# Mutating a minibinder against the lambda side tail fibre

The binder covers a patch of loops and strands on repeat 2 of Stf, the side tail fibre protein of bacteriophage lambda. This surface mixes hydrophobic side chains with polar groups and exposed backbone, and the 72-residue minibinder meets it with its second helix.

Target sequence: MATFTKIALNPAGGTPAGTGLGIPVTATTSGSLGTVIHTASTTPATIDEVWIYAQNYHTADTKLTIQWGGFTAGTNEIEYTVKAENGLYLIVPGLIMQGNATAKVISAYAATATAIVLYGYVNRIA

Starting binder: SRLPPSERPAYERLLAAAQRVIDTEGASDDERYDNEVAQLNELSGFLARNGIAARIDDVREFLAWIREWARQ

Predicted starting complex, target first:
Amino acid sequence: MATFTKIALNPAGGTPAGTGLGIPVTATTSGSLGTVIHTASTTPATIDEVWIYAQNYHTADTKLTIQWGGFTAGTNEIEYTVKAENGLYLIVPGLIMQGNATAKVISAYAATATAIVLYGYVNRIA
Amino acid sequence: SRLPPSERPAYERLLAAAQRVIDTEGASDDERYDNEVAQLNELSGFLARNGIAARIDDVREFLAWIREWARQ
Repeated sequence: MATFTKIALNPAGGTPAGTGLGIPVTATTSGSLGTVIHTASTTPATIDEVWIYAQNYHTADTKLTIQWGGFTAGTNEIEYTVKAENGLYLIVPGLIMQGNATAKVISAYAATATAIVLYGYVNRIA
Repeated sequence: SRLPPSERPAYERLLAAAQRVIDTEGASDDERYDNEVAQLNELSGFLARNGIAARIDDVREFLAWIREWARQ
């Protein structure tokens, strides 16, 4: 029988628990680990179903790049141009990240630091 | 010194993780990613336990800074 636990996005991956408050994307460059949004489980039997929303607080449309367990373009990156000043957008609609003994994270960058703020939650299934 | 004896093993792991990021800068994306995540894990725990608020993005600058911090 699977156990379902709803948790906030948790950059630390444990204690302290995630708060559900917005996470500003401060990283601006590709090819290295961006701002950490959530740390996935290191238990392979555990699955994170991840929901992420974005808001662009600045006056220009801003491309958000989400690094999904890696930072290889064309393989691990999800790109979304978030409209300026137009509210909250669903970016990641319940994507699965399986636990991995080699720790993986979800991270992000955007060309303008702090323009994008991310919100969301995880359904952790064990 | 600023480094409690009980934190010596974690400090040494942090130094090793940071050095591995430097040593593998020319490696594949997958290897670099895994090393960067590993360093982050050592770093975040160490900073929180030792009350360090400094955030230094450059790994070489960080290594110099943390060694001096530990010497004080």

All structures and effects described here come from computation, and none from experiment. Each design is compared with the working design, the best one up to that point.

## N41→L

What happens when leucine replaces the binder's N41, on helix 2?

The mutation is predicted to boost binding. Asparagine only grazes the target's A103, whereas leucine rests against the target's T39, and the pose shifts. A nonpolar side chain probably suits the threonine's methyl group, though the shift may also contribute. L41 joins the working design.

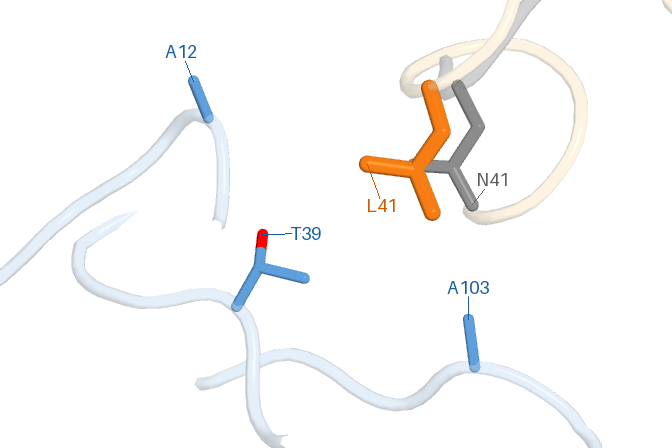
N41→L near the target's A12, T39 and A103, with the old side chain gray, the new one orange and target residues blue. Here and below, any dashes link polar atoms that lie close in one sampled model; the text follows the consensus of the predictions, so the two can differ.

## Y33→Q

Can glutamine stand in for Y33 on helix 2?

This design is expected to be a much weaker binder. Tyrosine lies against the target's L33, G69, G70, F71 and K104 and hydrogen-bonds to the backbone of its V105. Glutamine yields no reliable placement, plausibly because it lacks the ring's broad face. Y33 stays.

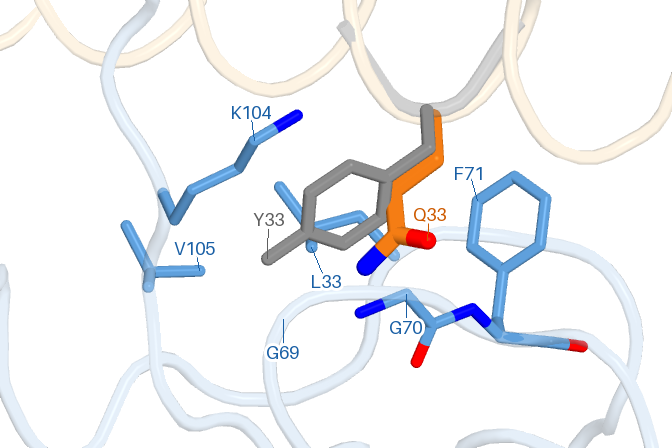
Y33→Q laid onto the earlier pose, among the target's L33, G69, G70, F71, K104 and V105.

## Y33→N

How does asparagine fare at the same position?

It is predicted to bind far worse, again with no dependable pose, and is dropped. Its short amide probably can neither cover the target's G69 and G70 nor reach the V105 backbone.

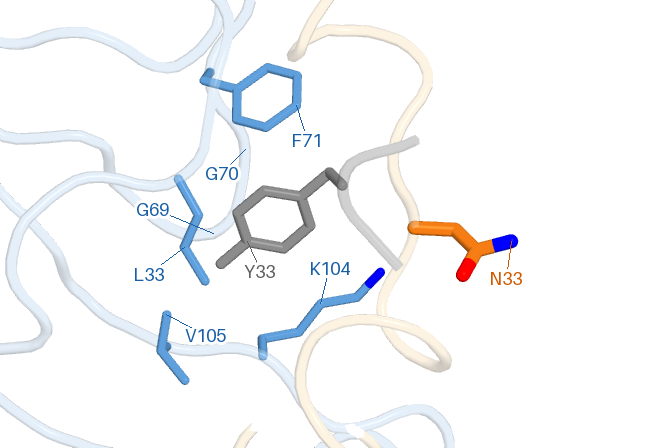
Y33→N laid onto the earlier pose, near the target's G69, G70, F71 and V105.

## E36→L

What does leucine do in place of the binder's E36?

Predicted binding is about the same. This helix 2 glutamate touches the target's S32, L33 and F71 and hydrogen-bonds to the L33 backbone. Leucine keeps only the L33 and F71 contacts, so hydrophobic packing may offset the lost bond. The working design retains E36.

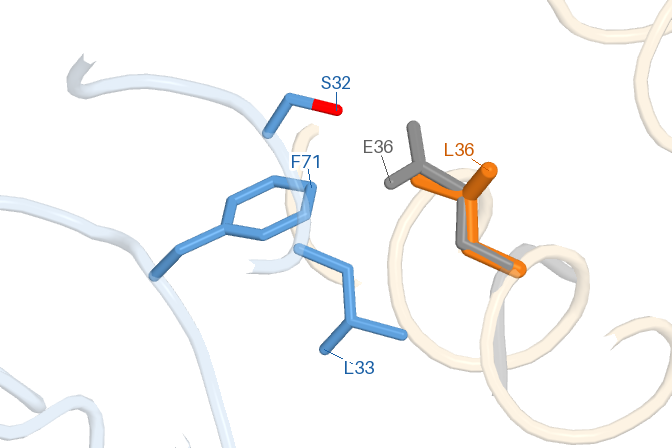
E36→L beside the target's S32, L33 and F71.

## R32→V

What follows when R32, on helix 2, becomes valine?

The change is predicted to diminish binding and is not kept. Both residues touch the target's F71, but valine cannot make arginine's hydrogen bond to the backbone of the target's G31. The binder's D29 also loses the target's F71, and its Y33 loses the target's K104, suggesting that arginine helps seat this stretch of helix.

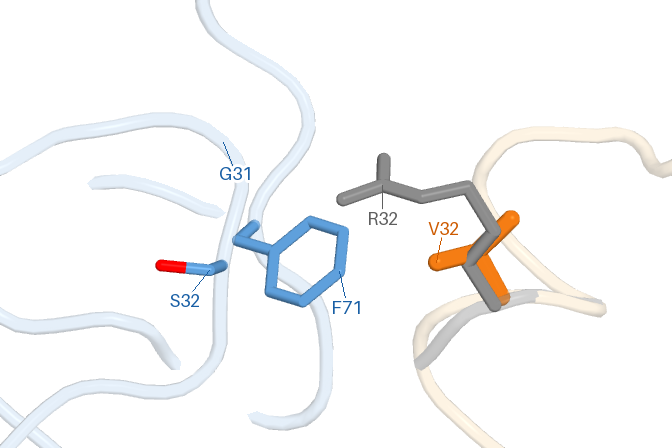
R32→V beside the target's G31, S32 and F71.

## Y33→F

What if the binder's Y33 becomes phenylalanine?

A weaker binder is expected, so tyrosine remains. The ring still meets the target's L33, G69, G70 and F71 and touches V105, but the backbone hydrogen bond and K104 contact disappear. The binder's E36 also leaves the target's S32. The loss is milder than with either amide, suggesting that both ring and hydroxyl contribute.

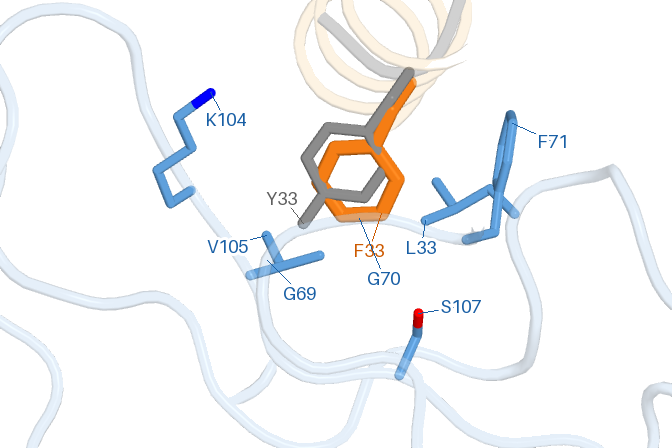
Y33→F among the target's L33, G69, G70, F71, K104 and V105.

## L41→Y

How does tyrosine compare with leucine at binder position 41?

Tyrosine is predicted to bind worse, and L41 stays. It keeps the contact with the target's T39 and adds one with A103, so the contacts do not explain the decline. The bulky ring may simply fit less comfortably.

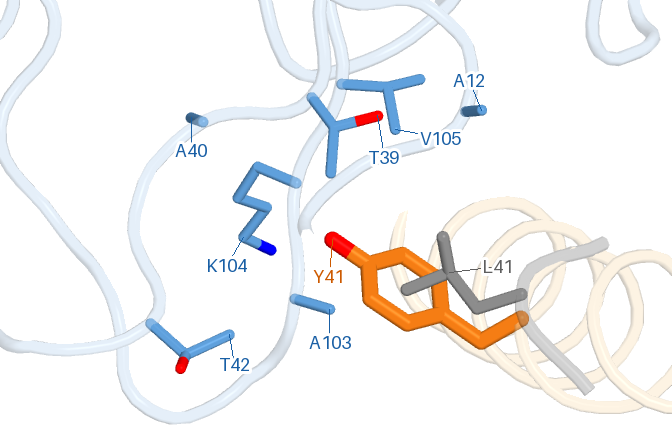
L41→Y near the target's T39, A103, K104 and V105.

## D29→R

What is the effect of reversing the charge at D29, on helix 2?

Arginine is predicted to diminish binding and is set aside. Both side chains touch the target's F71 and T72, but aspartate's hydrogen bond to T72 gives way to one with the F71 backbone. The binder's E36 also loses the target's S32. The short acid may be the better partner for threonine.

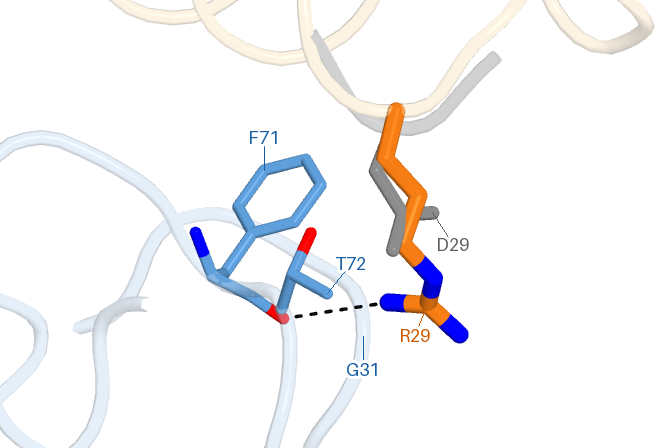
D29→R beside the target's G31, F71 and T72.

## R32→E

How does the binder respond to glutamate at position 32?

It is expected to be a far weaker binder, with no trustworthy pose, so R32 remains. Like valine, glutamate cannot donate arginine's hydrogen bond to the target's G31 backbone. Its negative charge may also be unwelcome near that carbonyl and the binder's own D29 and E36.

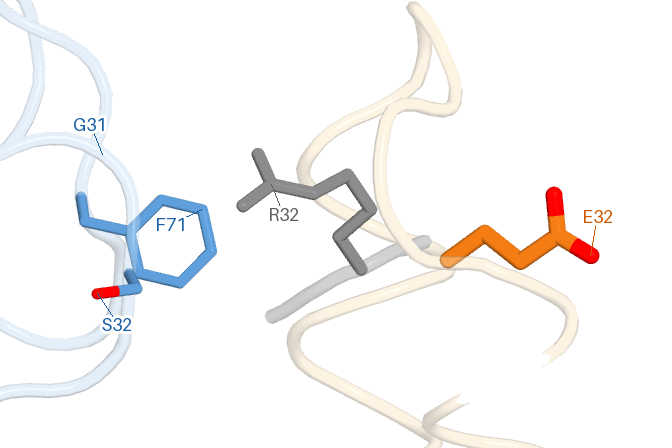
R32→E laid onto the earlier pose, near the target's G31, S32 and F71.

## L40→F

What does phenylalanine do in place of L40, on helix 2?

This design is predicted to bind better. Leucine touches the target's L33 and V36, while phenylalanine keeps V36 and trades L33 for P11. Aromatic rings often sit well against proline, which may account for the gain. The working design now carries F40 and L41.

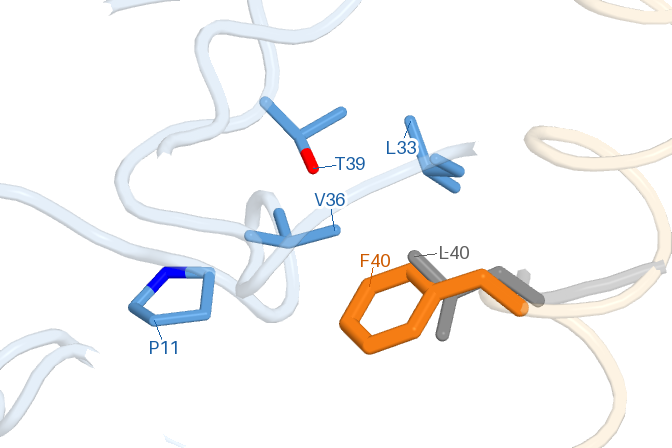
L40→F among the target's P11, L33, V36 and T39.

## A64→P

What comes of a proline at A64, in the binder's third helix?

Predicted binding hardly changes. Neither residue has a lasting contact with the target. Proline tends to disrupt helices, so this result is no assurance about folding, and A64 is retained.

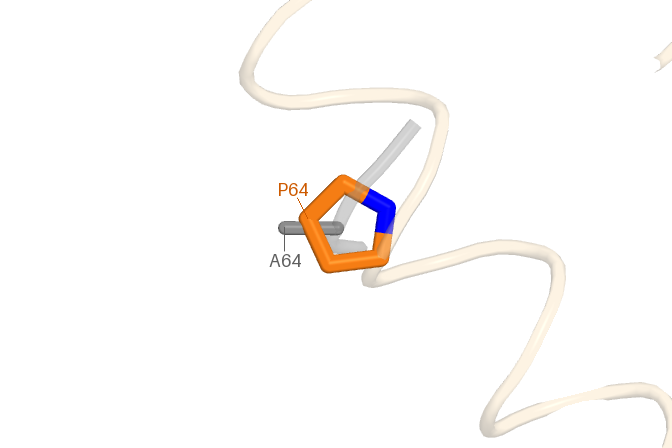
A64→P, with no target residue close enough to draw.

## A53→P

And what about proline at A53, in a binder loop?

The design is expected to bind about equally well. Loops often accommodate proline, and neither side chain engages the target consistently. The mutation is not carried forward.

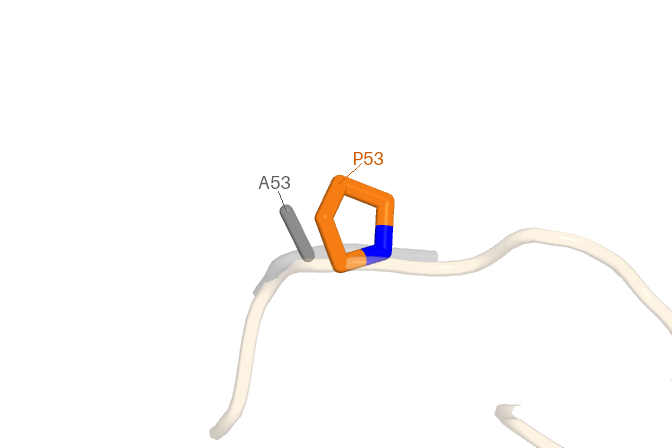
A53→P, with no target residue within drawing range.

## Y33→Q alongside F40

How does glutamine at binder position 33 fare with F40 present?

It is again predicted to bind far worse, so Y33 stays. This time there is a pose, in which glutamine touches the target's G70 and F71 and hydrogen-bonds to T72. Tyrosine's contacts with the target's L33, G69, K104 and V105 are gone, and the new bond apparently cannot replace them.

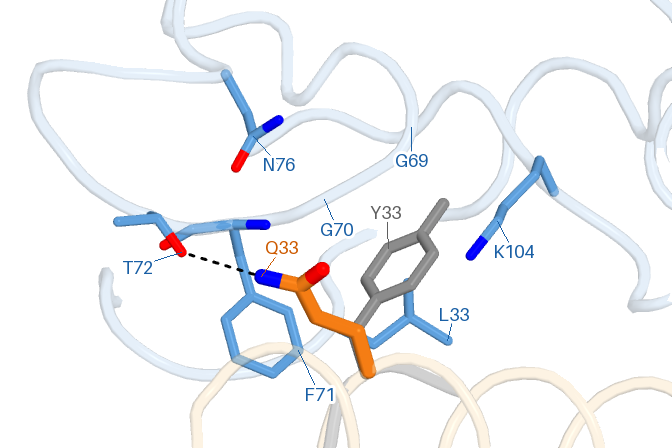
Y33→Q near the target's L33, G69, G70, F71, T72 and K104.

## R67→E

Does reversing the charge at R67, on helix 3, matter?

Predicted binding is essentially unchanged, and R67 stays. Neither side chain holds a contact with the target, which probably explains the indifference.

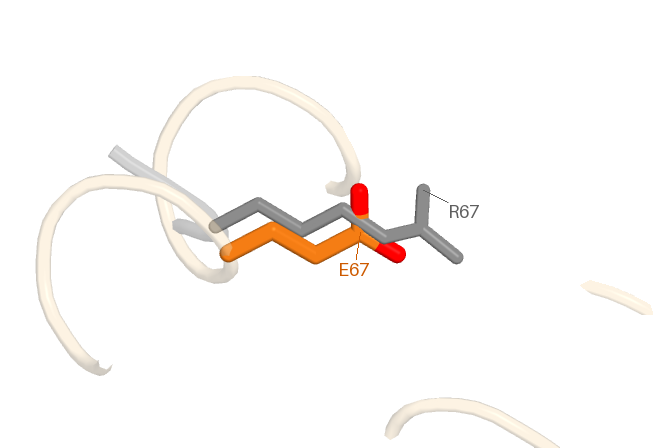
R67→E, with no target residue near enough to show.

## E42→A

What happens when the binder's E42 is trimmed to alanine?

The design is expected to bind much as before and is not adopted. Although position 42 lies on helix 2, neither glutamate nor alanine makes persistent contact with the target.

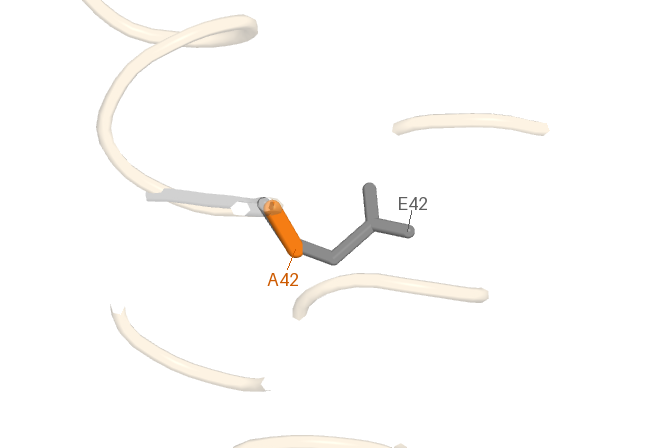
E42→A, with no target residue close enough to appear.

## L43→R

What does arginine do at the neighboring L43?

It is predicted to diminish binding sharply, leaving no credible pose, and L43 is kept. Leucine has no regular target contact, so lost contacts cannot explain this. A long, charged side chain might disturb the binder's own packing or intrude on the target's hydrophobic patch.

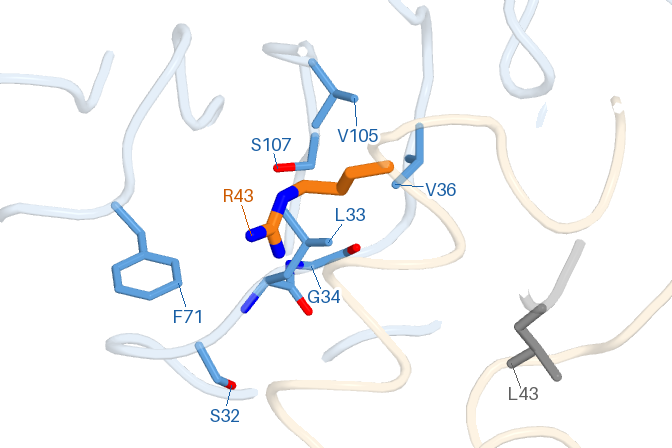
L43→R laid onto the earlier pose, near the target's L33, V36, F71 and V105.

## The resulting design

The best design overall carries L40→F + N41→L. It is expected to be a much stronger binder than the starting design, and its interface is predicted with confidence.

Final binder: SRLPPSERPAYERLLAAAQRVIDTEGASDDERYDNEVAQFLELSGFLARNGIAARIDDVREFLAWIREWARQ

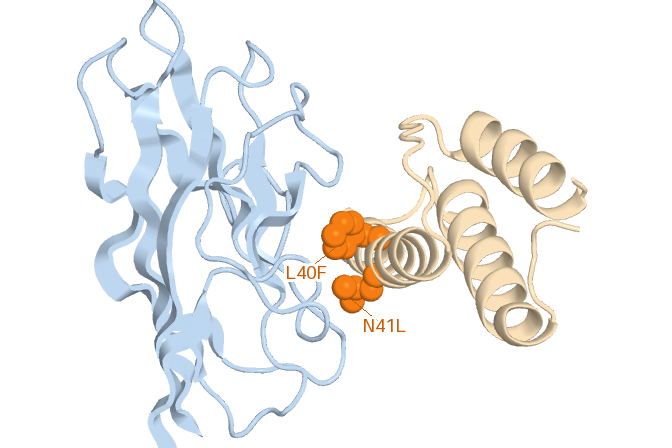
The final complex, with the target pale blue, the binder pale orange and the side chains that differ from the start as orange spheres.

## What this target wants from a binder

The predictions favor a helix with tyrosine at position 33, its ring against the target's L33 and G69–F71 loop and its hydroxyl bonded to the V105 backbone. Nearby, they favor arginine at 32 for the target's G31 backbone and aspartate at 29 for its T72. Position 36 accepts glutamate or leucine against the target's L33 and F71.

Farther along, the preference is hydrophobic: phenylalanine at 40 against the target's P11 and V36, and leucine at 41 against its T39. The binder's D34 forms a salt bridge with the target's K104, and its V37 touches the target's L33, A103 and V105, though neither position is tested here.

The predictions argue most strongly against amides at binder position 33, glutamate at 32 and arginine at 43. Phenylalanine at 33, valine at 32, arginine at 29 and tyrosine at 41 are also disfavored, while the mutations tried at 42, 53, 64 and 67 offer no predicted gain.